The site on this bacterial DUF1330 domain-containing protein posed a problem of mixed chemistry. Its helices, strands and loops placed aliphatic side chains among glutamines and acidic residues, so a binder would have to cover nonpolar surface without leaving polar groups buried and unpaired. The binder was a nanobody (VHH), and each trial applied its substitutions to the running best, initially the starting design. Every gain, loss or lack of change described here was estimated by computation rather than measured, as were the structures.

Target sequence: MTAYLIVNYDVDNPELYGEYQQGAGPALKIGTDCKLLVLDGDSTQVEGEGAGKQTVVLEFESMEKAKEIYESGEYQAVVGKRHDATSKHFAVLVNGFG

Starting design: QVQLQESGGGLVQPGGSLRLSCAASGFTLSRNFLYWVRQAPEKGLEWVSTIMGPRGNKYYKDSVKGRFTVSRDNAKNTLYLQMNSLKPEDAAQYYCATIGYEEGAKAYRGQGTQVTVSS

A model of the two together, with the target as the first chain:
């Protein structure tokens, strides 16, 4: 059913990160095909090590839709900018209850 | 529909200050990625500053850090760029830009406001 993309990282290169953002919103179809639930640049690490300060959570109607959009040519054309602009990053797709 | 209108540009001497405004309609600024970019004659667009997220996290190009401040007034739905200690290399057409999410993700940019720095 509902799926979520959860991404966490530090922003090392704000200029390049900004270029990523300008392309990523349309490529991820935020506002039509997913919802931006969390954009928090001051995340608190409460246990473990290695969490970045920036957390993004997107909600999709299904895991299939989430994978389709993540793997889309439009998003893959810009995702490298995020990888180059950030560190400590991880990205997971997770199932929700609904 | 999403609209952006910049204002506050003008002619200033080196070392002077200007405050640019970007009035937004058709969306809520606190949930959008908001950028200032600029373009000098015969040059491409250059990123200047970003403010994003509900906490208003702020990012700046290295050459403007300490001189420029981006801010947002959510009640007025307006983005600002306070520019202090202006240099000739800051002269450009300044644009605010965003991604609107109300009817799908769409990039928007205003028509710009001119900043001129000369003695």
């Amino acid at each position: 059913m509902t799926a979520y993309l959860i991404v966490n990282y530090d922003v090392d290169n704000p200029e390049l990160y900004g270029e990523y953002q300008q392309g990523a919103g349309p490529a991820l179809k935020i506002g039509t095909d997913c919802k931006l639930l969390v954009l928090d640049g001051d995340s608190t690490q409460v246990e473990g090590e290695g969490a970045g300060k920036q957390t993004v959570v997107l909600e999709f109607e299904s895991m299939e839709k989430a994978k389709e959009i993540y793997e889309s040519g439009e998003y893959q054309a810009v995702v490298g900018k995020r990888h180059d602009a950030t560190s400590k990053h991880f990205a997971v797709l997770v199932n929700g209850f609904g | 529909q999403v609209q952006l209108q910049e204002s506050g540009g003008g002619l200033v001497q080196p070392g002077g200050s200007l405050r640019l405004s970007c009035a937004a309609s058709g969306f809520t600024l606190s949930r959008n990625f908001l950028y200032w970019v600029r373009q000098a004659p015969e040059k491409g667009l250059e990123w200047v500053s970003t403010i994003m997220g509900p906490r208003g996290n702020k990012y700046y190009k290295d050459s403007v850090k300490g001189r420029f401040t981006v801010s947002r007034d959510n009640a007025k739905n307006t983005l600002y760029l306070q520019m202090n200690s202006l240099k000739p290399e800051d002269a450009a057409q300044y644009y605010c830009a965003t991604i609107g999410y109300e009817e799908g993700a769409k990039a928007y940019r205003g028509q710009g406001t001119q900043v001129t720095v000369s003695s």

Residues were numbered sequentially along each chain, not by an antibody scheme. The starting design could not be placed reliably on the target.

## Trial 1: position 104

The substitution p.Gly104Asp, in CDR3, was computed to be neutral. Neither version had a dependable binding mode, so the added carboxylate could not be assigned a partner.

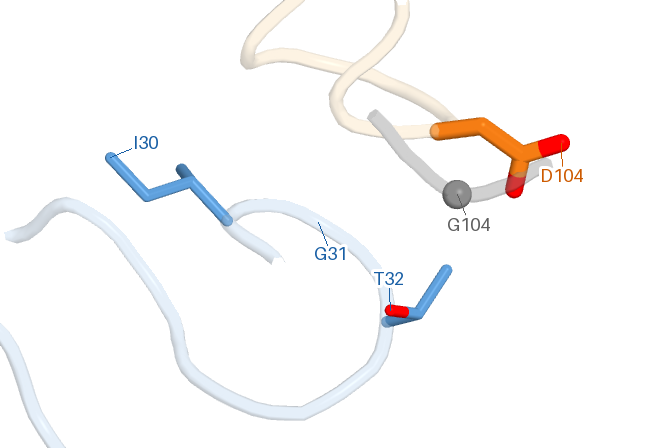
Close-up of p.Gly104Asp, with the old side chain in gray, the new one in orange and target Ile30, Gly31 and Thr32 in blue. In every panel, a dashed line is a polar contact in that particular model; the discussion ignores those that don't recur across predictions.

## Trial 2: position 59

In CDR2, p.Tyr59Phe made no appreciable difference in silico. It removed a hydroxyl and kept the aromatic ring, but the binder's placement remained too uncertain to interpret contacts.

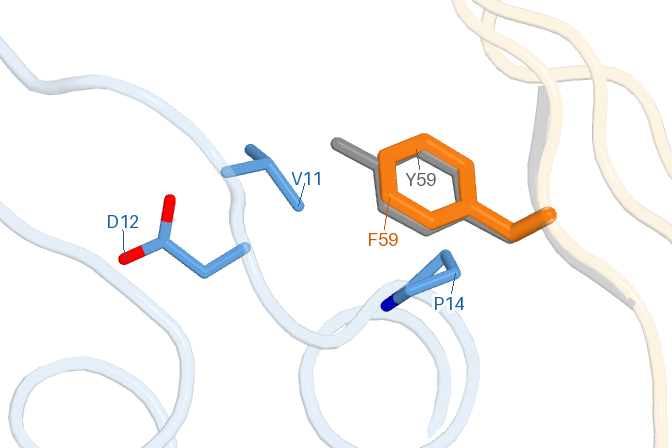
The p.Tyr59Phe site with target Val11, Asp12 and Pro14, the old binder superposed on the new pose.

## Trial 3: position 50

With p.Thr50Leu, also in CDR2, the design was about as likely to bind as before, by the model. Exchanging a small polar side chain for a larger hydrophobic one left the interface undefined.

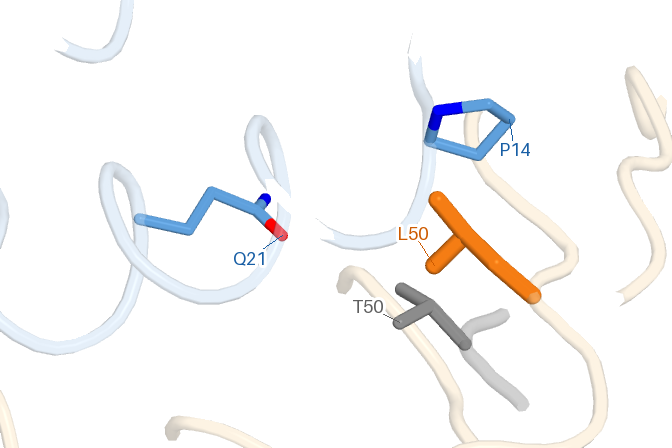
View of p.Thr50Leu with target Pro14 and Gln21.

## Trial 4: position 103

The predicted effect of p.Glu103Asn was negligible. CDR3 lost a negative charge, and the nanobody still had no settled orientation on the target.

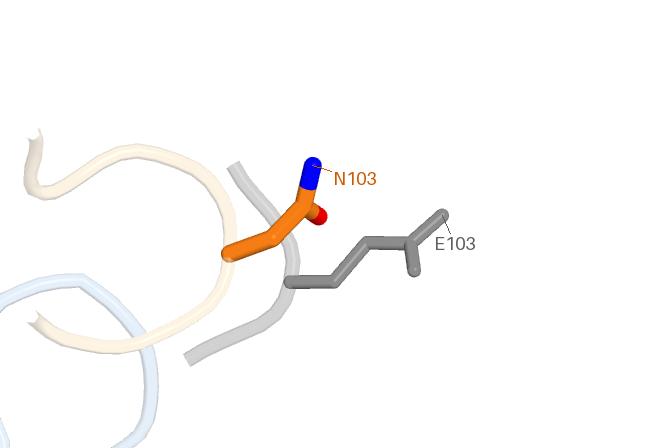
Close-up of p.Glu103Asn, with no target residue near enough to draw.

## Trial 5: positions 35 and 104

The pair p.Tyr35Phe/p.Gly104Pro underperformed the starting design in silico. It removed a hydroxyl from CDR1 and restricted the CDR3 backbone. No trustworthy contacts were available to explain the decline, and neither substitution could be blamed individually. The starting design remained the running best.

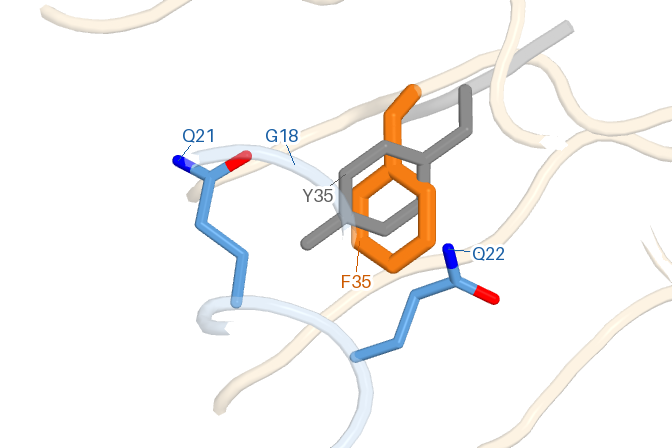
The p.Tyr35Phe site with target Gly18, Gln21 and Gln22.

## Trial 6: position 57

In CDR2, p.Asn57Thr was predicted to stabilize the complex and entered the running best. A well-defined binding mode now emerged, in which Thr57 rested against target Gly41 and hydrogen-bonded to Asp42. Threonine carries a methyl and a hydroxyl close to its backbone, which plausibly suited a target loop offering an exposed glycine beside an acidic residue.

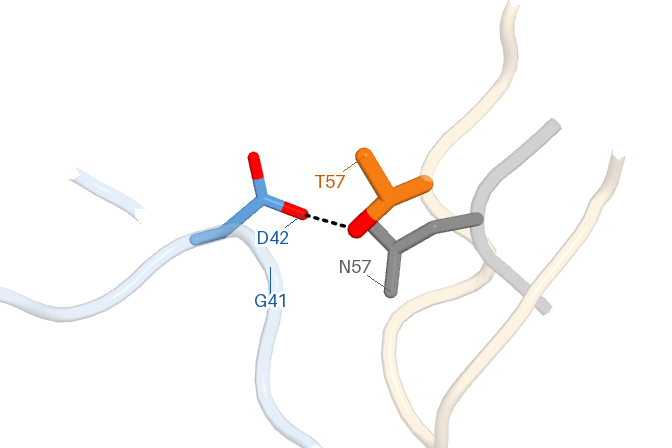
View of p.Asn57Thr with target Gly41 and Asp42.

## Trial 7: position 33

The CDR1 substitution p.Phe33Arg was computed to be strongly unfavorable and was discarded. Phe33 had lain against Gln21 on a target helix, whereas the arginine variant could not be positioned with confidence. A likely reason was the cost of burying a charge where a nonpolar ring had sat.

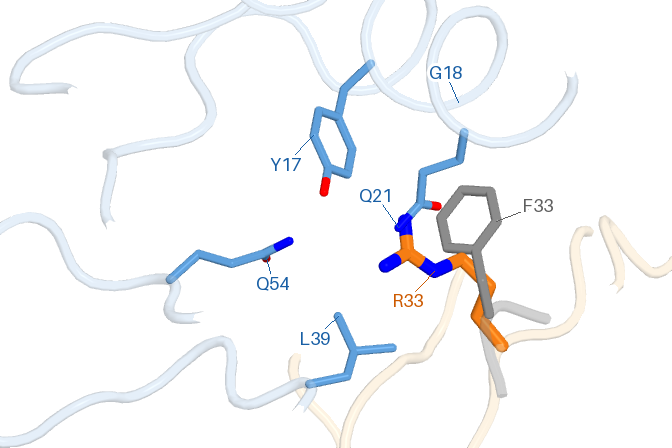
The p.Phe33Arg variant superposed on the earlier pose, with target Tyr17, Gly18, Gln21, Leu39 and Gln54.

## Trial 8: position 55

With p.Arg55Tyr in CDR2, the nanobody was far less likely to bind, by the model. Arg55 had formed a salt bridge with target Asp40 and leaned on Asp42, hydrogen-bonding to its backbone. With tyrosine, no reliable binding mode remained. Either the lost charge or the rigid ring could have been responsible, and arginine was kept.

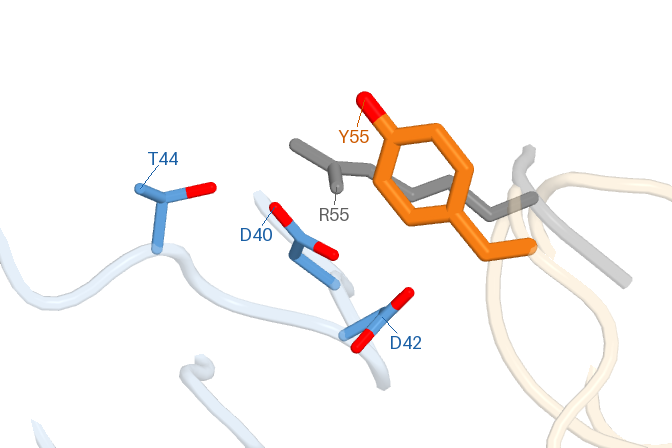
Close-up of p.Arg55Tyr with target Asp40, Asp42 and Thr44.

## Trial 9: position 53

For p.Gly53Asn, in the same loop, the predicted effect was negative. Gly53 had only grazed target Leu39, yet replacing it left the whole placement uncertain. Glycine, which was retained, may have mattered for its small size or backbone freedom more than for direct contact.

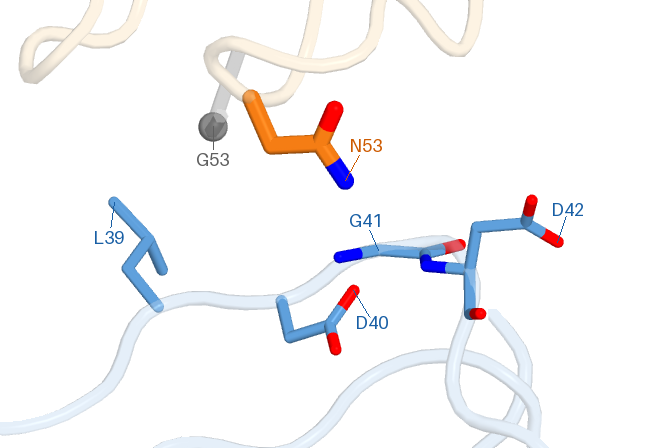
The p.Gly53Asn site with target Leu39, Asp40, Gly41 and Asp42.

## Trial 10: position 104

The CDR3 variant p.Gly104Asn performed on a par with the running best in silico and was not adopted. Glycine had skimmed target Ile30, Gly31 and Thr32, and asparagine made similarly faint contact with Ile30 and Thr32. Its amide appeared to be accommodated without adding a useful interaction.

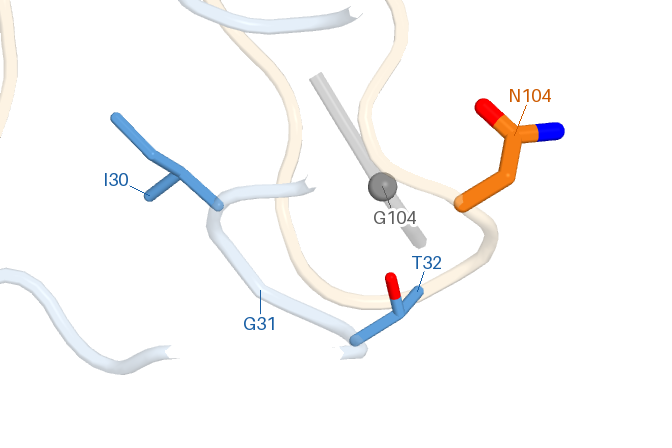
View of p.Gly104Asn with target Ile30, Gly31 and Thr32.

## Trial 11: position 55

In CDR2, p.Arg55Gly was predicted to leave the stability of the complex essentially unchanged. The salt bridge to target Asp40 and the hydrogen bond to the Asp42 backbone disappeared, leaving only a marginal contact with Asp42. Because these interactions were dispensable, the earlier tyrosine penalty more probably arose from a poorly fitting ring than from lost charge. Arg55 stayed in the running best.

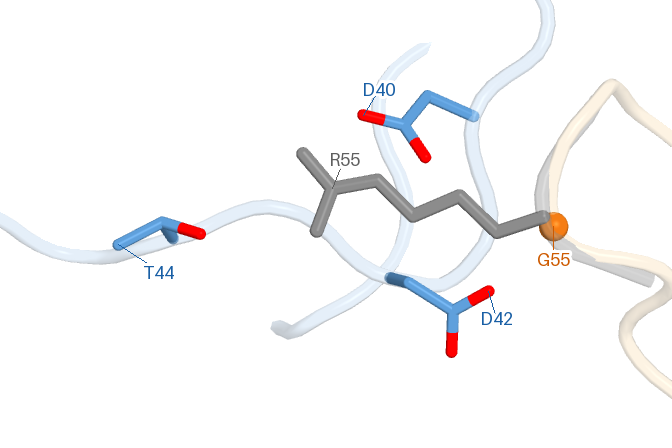
Close-up of p.Arg55Gly with target Asp40, Asp42 and Thr44.

## Trial 12: position 32

The substitution p.Asn32Ile, in CDR1, had a neutral predicted effect and was not carried forward. Asn32 had brushed target Leu39, while isoleucine found no persistent partner. Binder Met52 also lost its contact with target Gln54, suggesting that neither contact contributed much in this design.

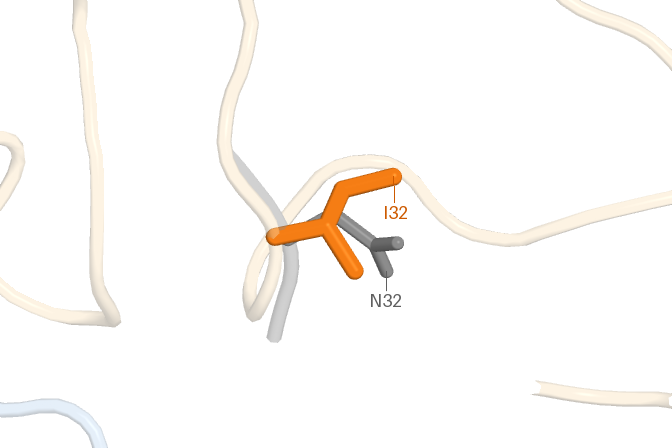
The p.Asn32Ile site, with no target residue within drawing distance.

## Trial 13: positions 52 and 107

Together, p.Met52Tyr/p.Ala107Glu were computed to be favorable, and both joined the running best. In CDR2, Tyr52 preserved methionine's packing against target Leu39 and Gln54 and added a hydrogen bond to Gln54. In CDR3, where Ala107 had made no lasting contact, Glu107 lay along target Gln22 and hydrogen-bonded to it. Binder Pro54 also came to rest on target Asp40.

Both new side chains thus paired with glutamine amides, which can donate and accept hydrogen bonds. This was a reasonable explanation for the gain, although the share of each substitution was not isolated.

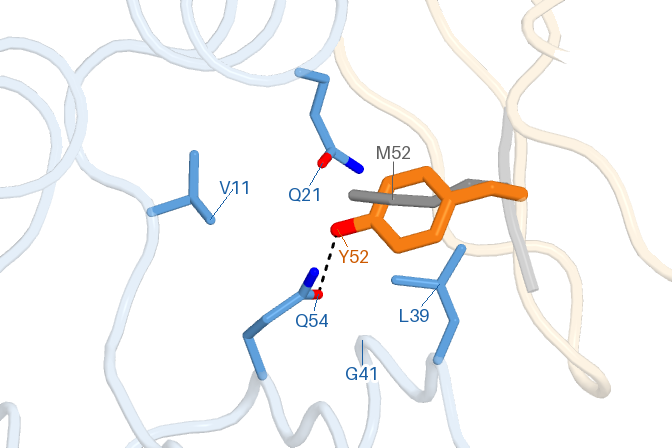
View of p.Met52Tyr with target Val11, Gln21, Leu39, Gly41 and Gln54.

## Trial 14: position 59

The CDR2 substitution p.Tyr59Gly was predicted to destabilize the complex severely and was rejected. Tyr59 had covered target Val11 and Pro14, and without its side chain the binding mode was no longer well defined. The ring probably supplied important hydrophobic packing. The neutral phenylalanine result was compatible with this, although it came from a design with no reliable interface.

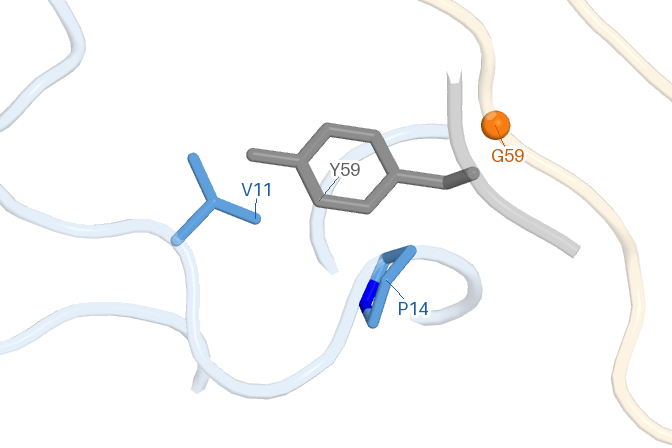
Close-up of p.Tyr59Gly with target Val11 and Pro14.

## Trial 15: position 33

In CDR1, p.Phe33Ile outperformed the running best by a wide margin in silico and was adopted. Phenylalanine had contacted target Gly18 and Gln21, whereas isoleucine kept Gln21 and reached Leu39, spanning helix and strand. Taken with the arginine result, this suggested a nonpolar position where a compact, branched side chain fitted better than a flat ring.

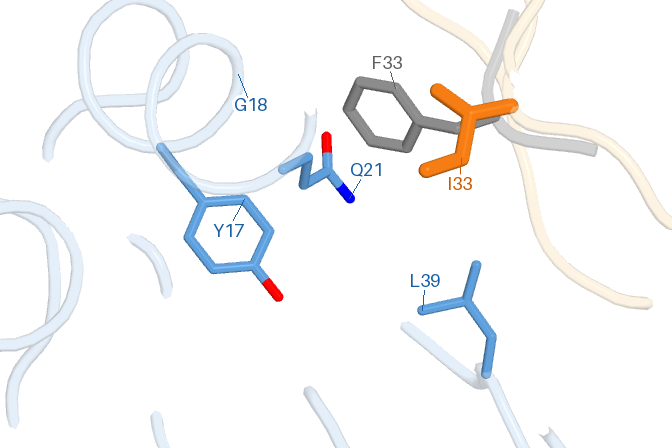
The p.Phe33Ile site with target Tyr17, Gly18, Gln21 and Leu39.

## Trial 16: position 53

For p.Gly53Ala, in CDR2, the predicted effect was strongly negative, and glycine was kept. The faint contact with target Leu39 vanished, and other positions changed too. Binder Ile33 and Glu107 lost their packing against target Gln21 and Gln22, respectively, and binder Gly104 lost a main-chain hydrogen bond to target Gly31. A new hydrogen bond from binder Tyr52 to target Gln21 did not compensate. As with asparagine, adding a side chain may have distorted the loop and altered how the nanobody sat.

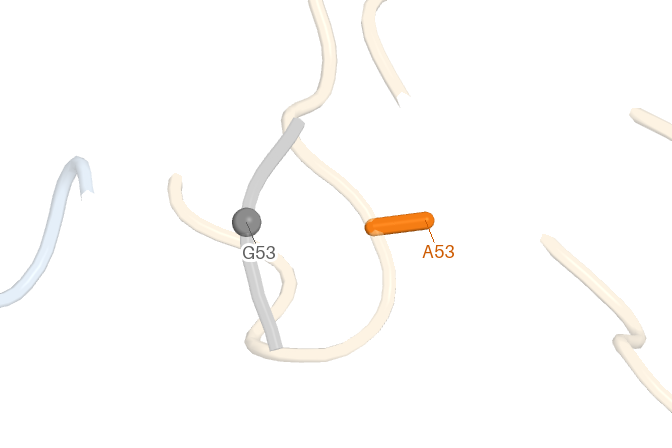
View of p.Gly53Ala, the old binder superposed on the new pose, with no target residue near enough to draw.

## Trial 17: position 104

With p.Gly104Leu in CDR3, the design was much less likely to bind, by the model, and the running best was unchanged. The Gly104 backbone had hydrogen-bonded to that of target Gly31, but leucine held no consistent contact. The adjacent main-chain bond from binder Ala105 to target Ile30 was also lost, as was the packing of binder Glu107 against target Gln22.

Leucine's hydrophobic bulk may have displaced the loop. Aspartate and asparagine, which adopt glycine-like backbone angles more readily, had been tolerated, though only in earlier designs where the Gly31 bond was not established.

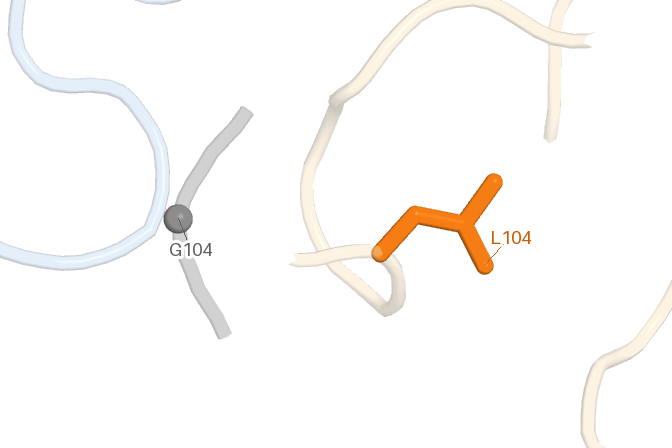
Close-up of p.Gly104Leu, the old binder overlaid on the new pose, with no target residue close enough to appear.

## The resulting design

The best design overall carried p.Phe33Ile/p.Met52Tyr/p.Asn57Thr/p.Ala107Glu. It had a confidently predicted interface and far outperformed the starting design in silico.

Final sequence: QVQLQESGGGLVQPGGSLRLSCAASGFTLSRNILYWVRQAPEKGLEWVSTIYGPRGTKYYKDSVKGRFTVSRDNAKNTLYLQMNSLKPEDAAQYYCATIGYEEGAKEYRGQGTQVTVSS

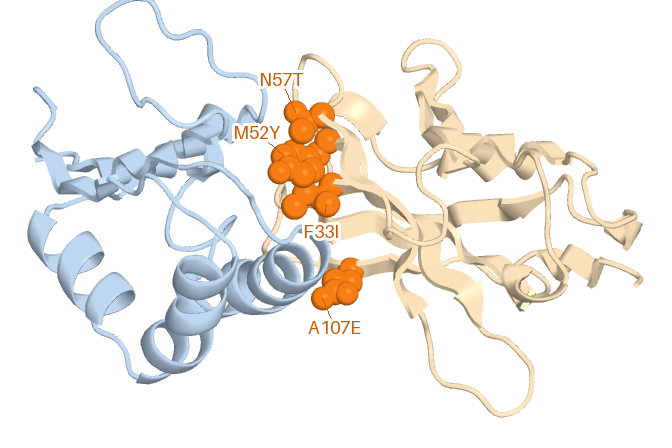
The whole final complex, with the target in pale blue, the binder in pale orange and side chains that differ from the start as orange spheres.

The predictions favored a binder that matched the target's nonpolar patches in shape. This meant a branched aliphatic residue at position 33, against target Gln21 and Leu39, and an aromatic ring at 59, over Val11 and Pro14. They also favored side chains that combined packing with hydrogen bonding: threonine at 57 for target Gly41 and Asp42 and, tested only as a pair, tyrosine at 52 for Leu39 and Gln54 with glutamate at 107 for Gln22. In CDR3, the preferred arrangement let the backbones of Gly104 and Ala105 pair with those of target Gly31 and Ile30.

Other modelled contacts were never probed individually. Framework Trp47 sat against target Pro14 and Glu15, and framework Lys61 formed a salt bridge with Glu15. Binder Tyr35 hydrogen-bonded to target Gln22, binder Ile99 lay against Gln21 and Gln22, and binder Tyr101 covered target Ile30 and Leu36.

The choices to avoid, according to the predictions, were arginine at binder position 33, removal of the ring at 59, leucine at 104 and tyrosine at 55, where a positive charge appeared optional. At position 53 they favored keeping glycine, since even one added methyl group carried a large computed penalty.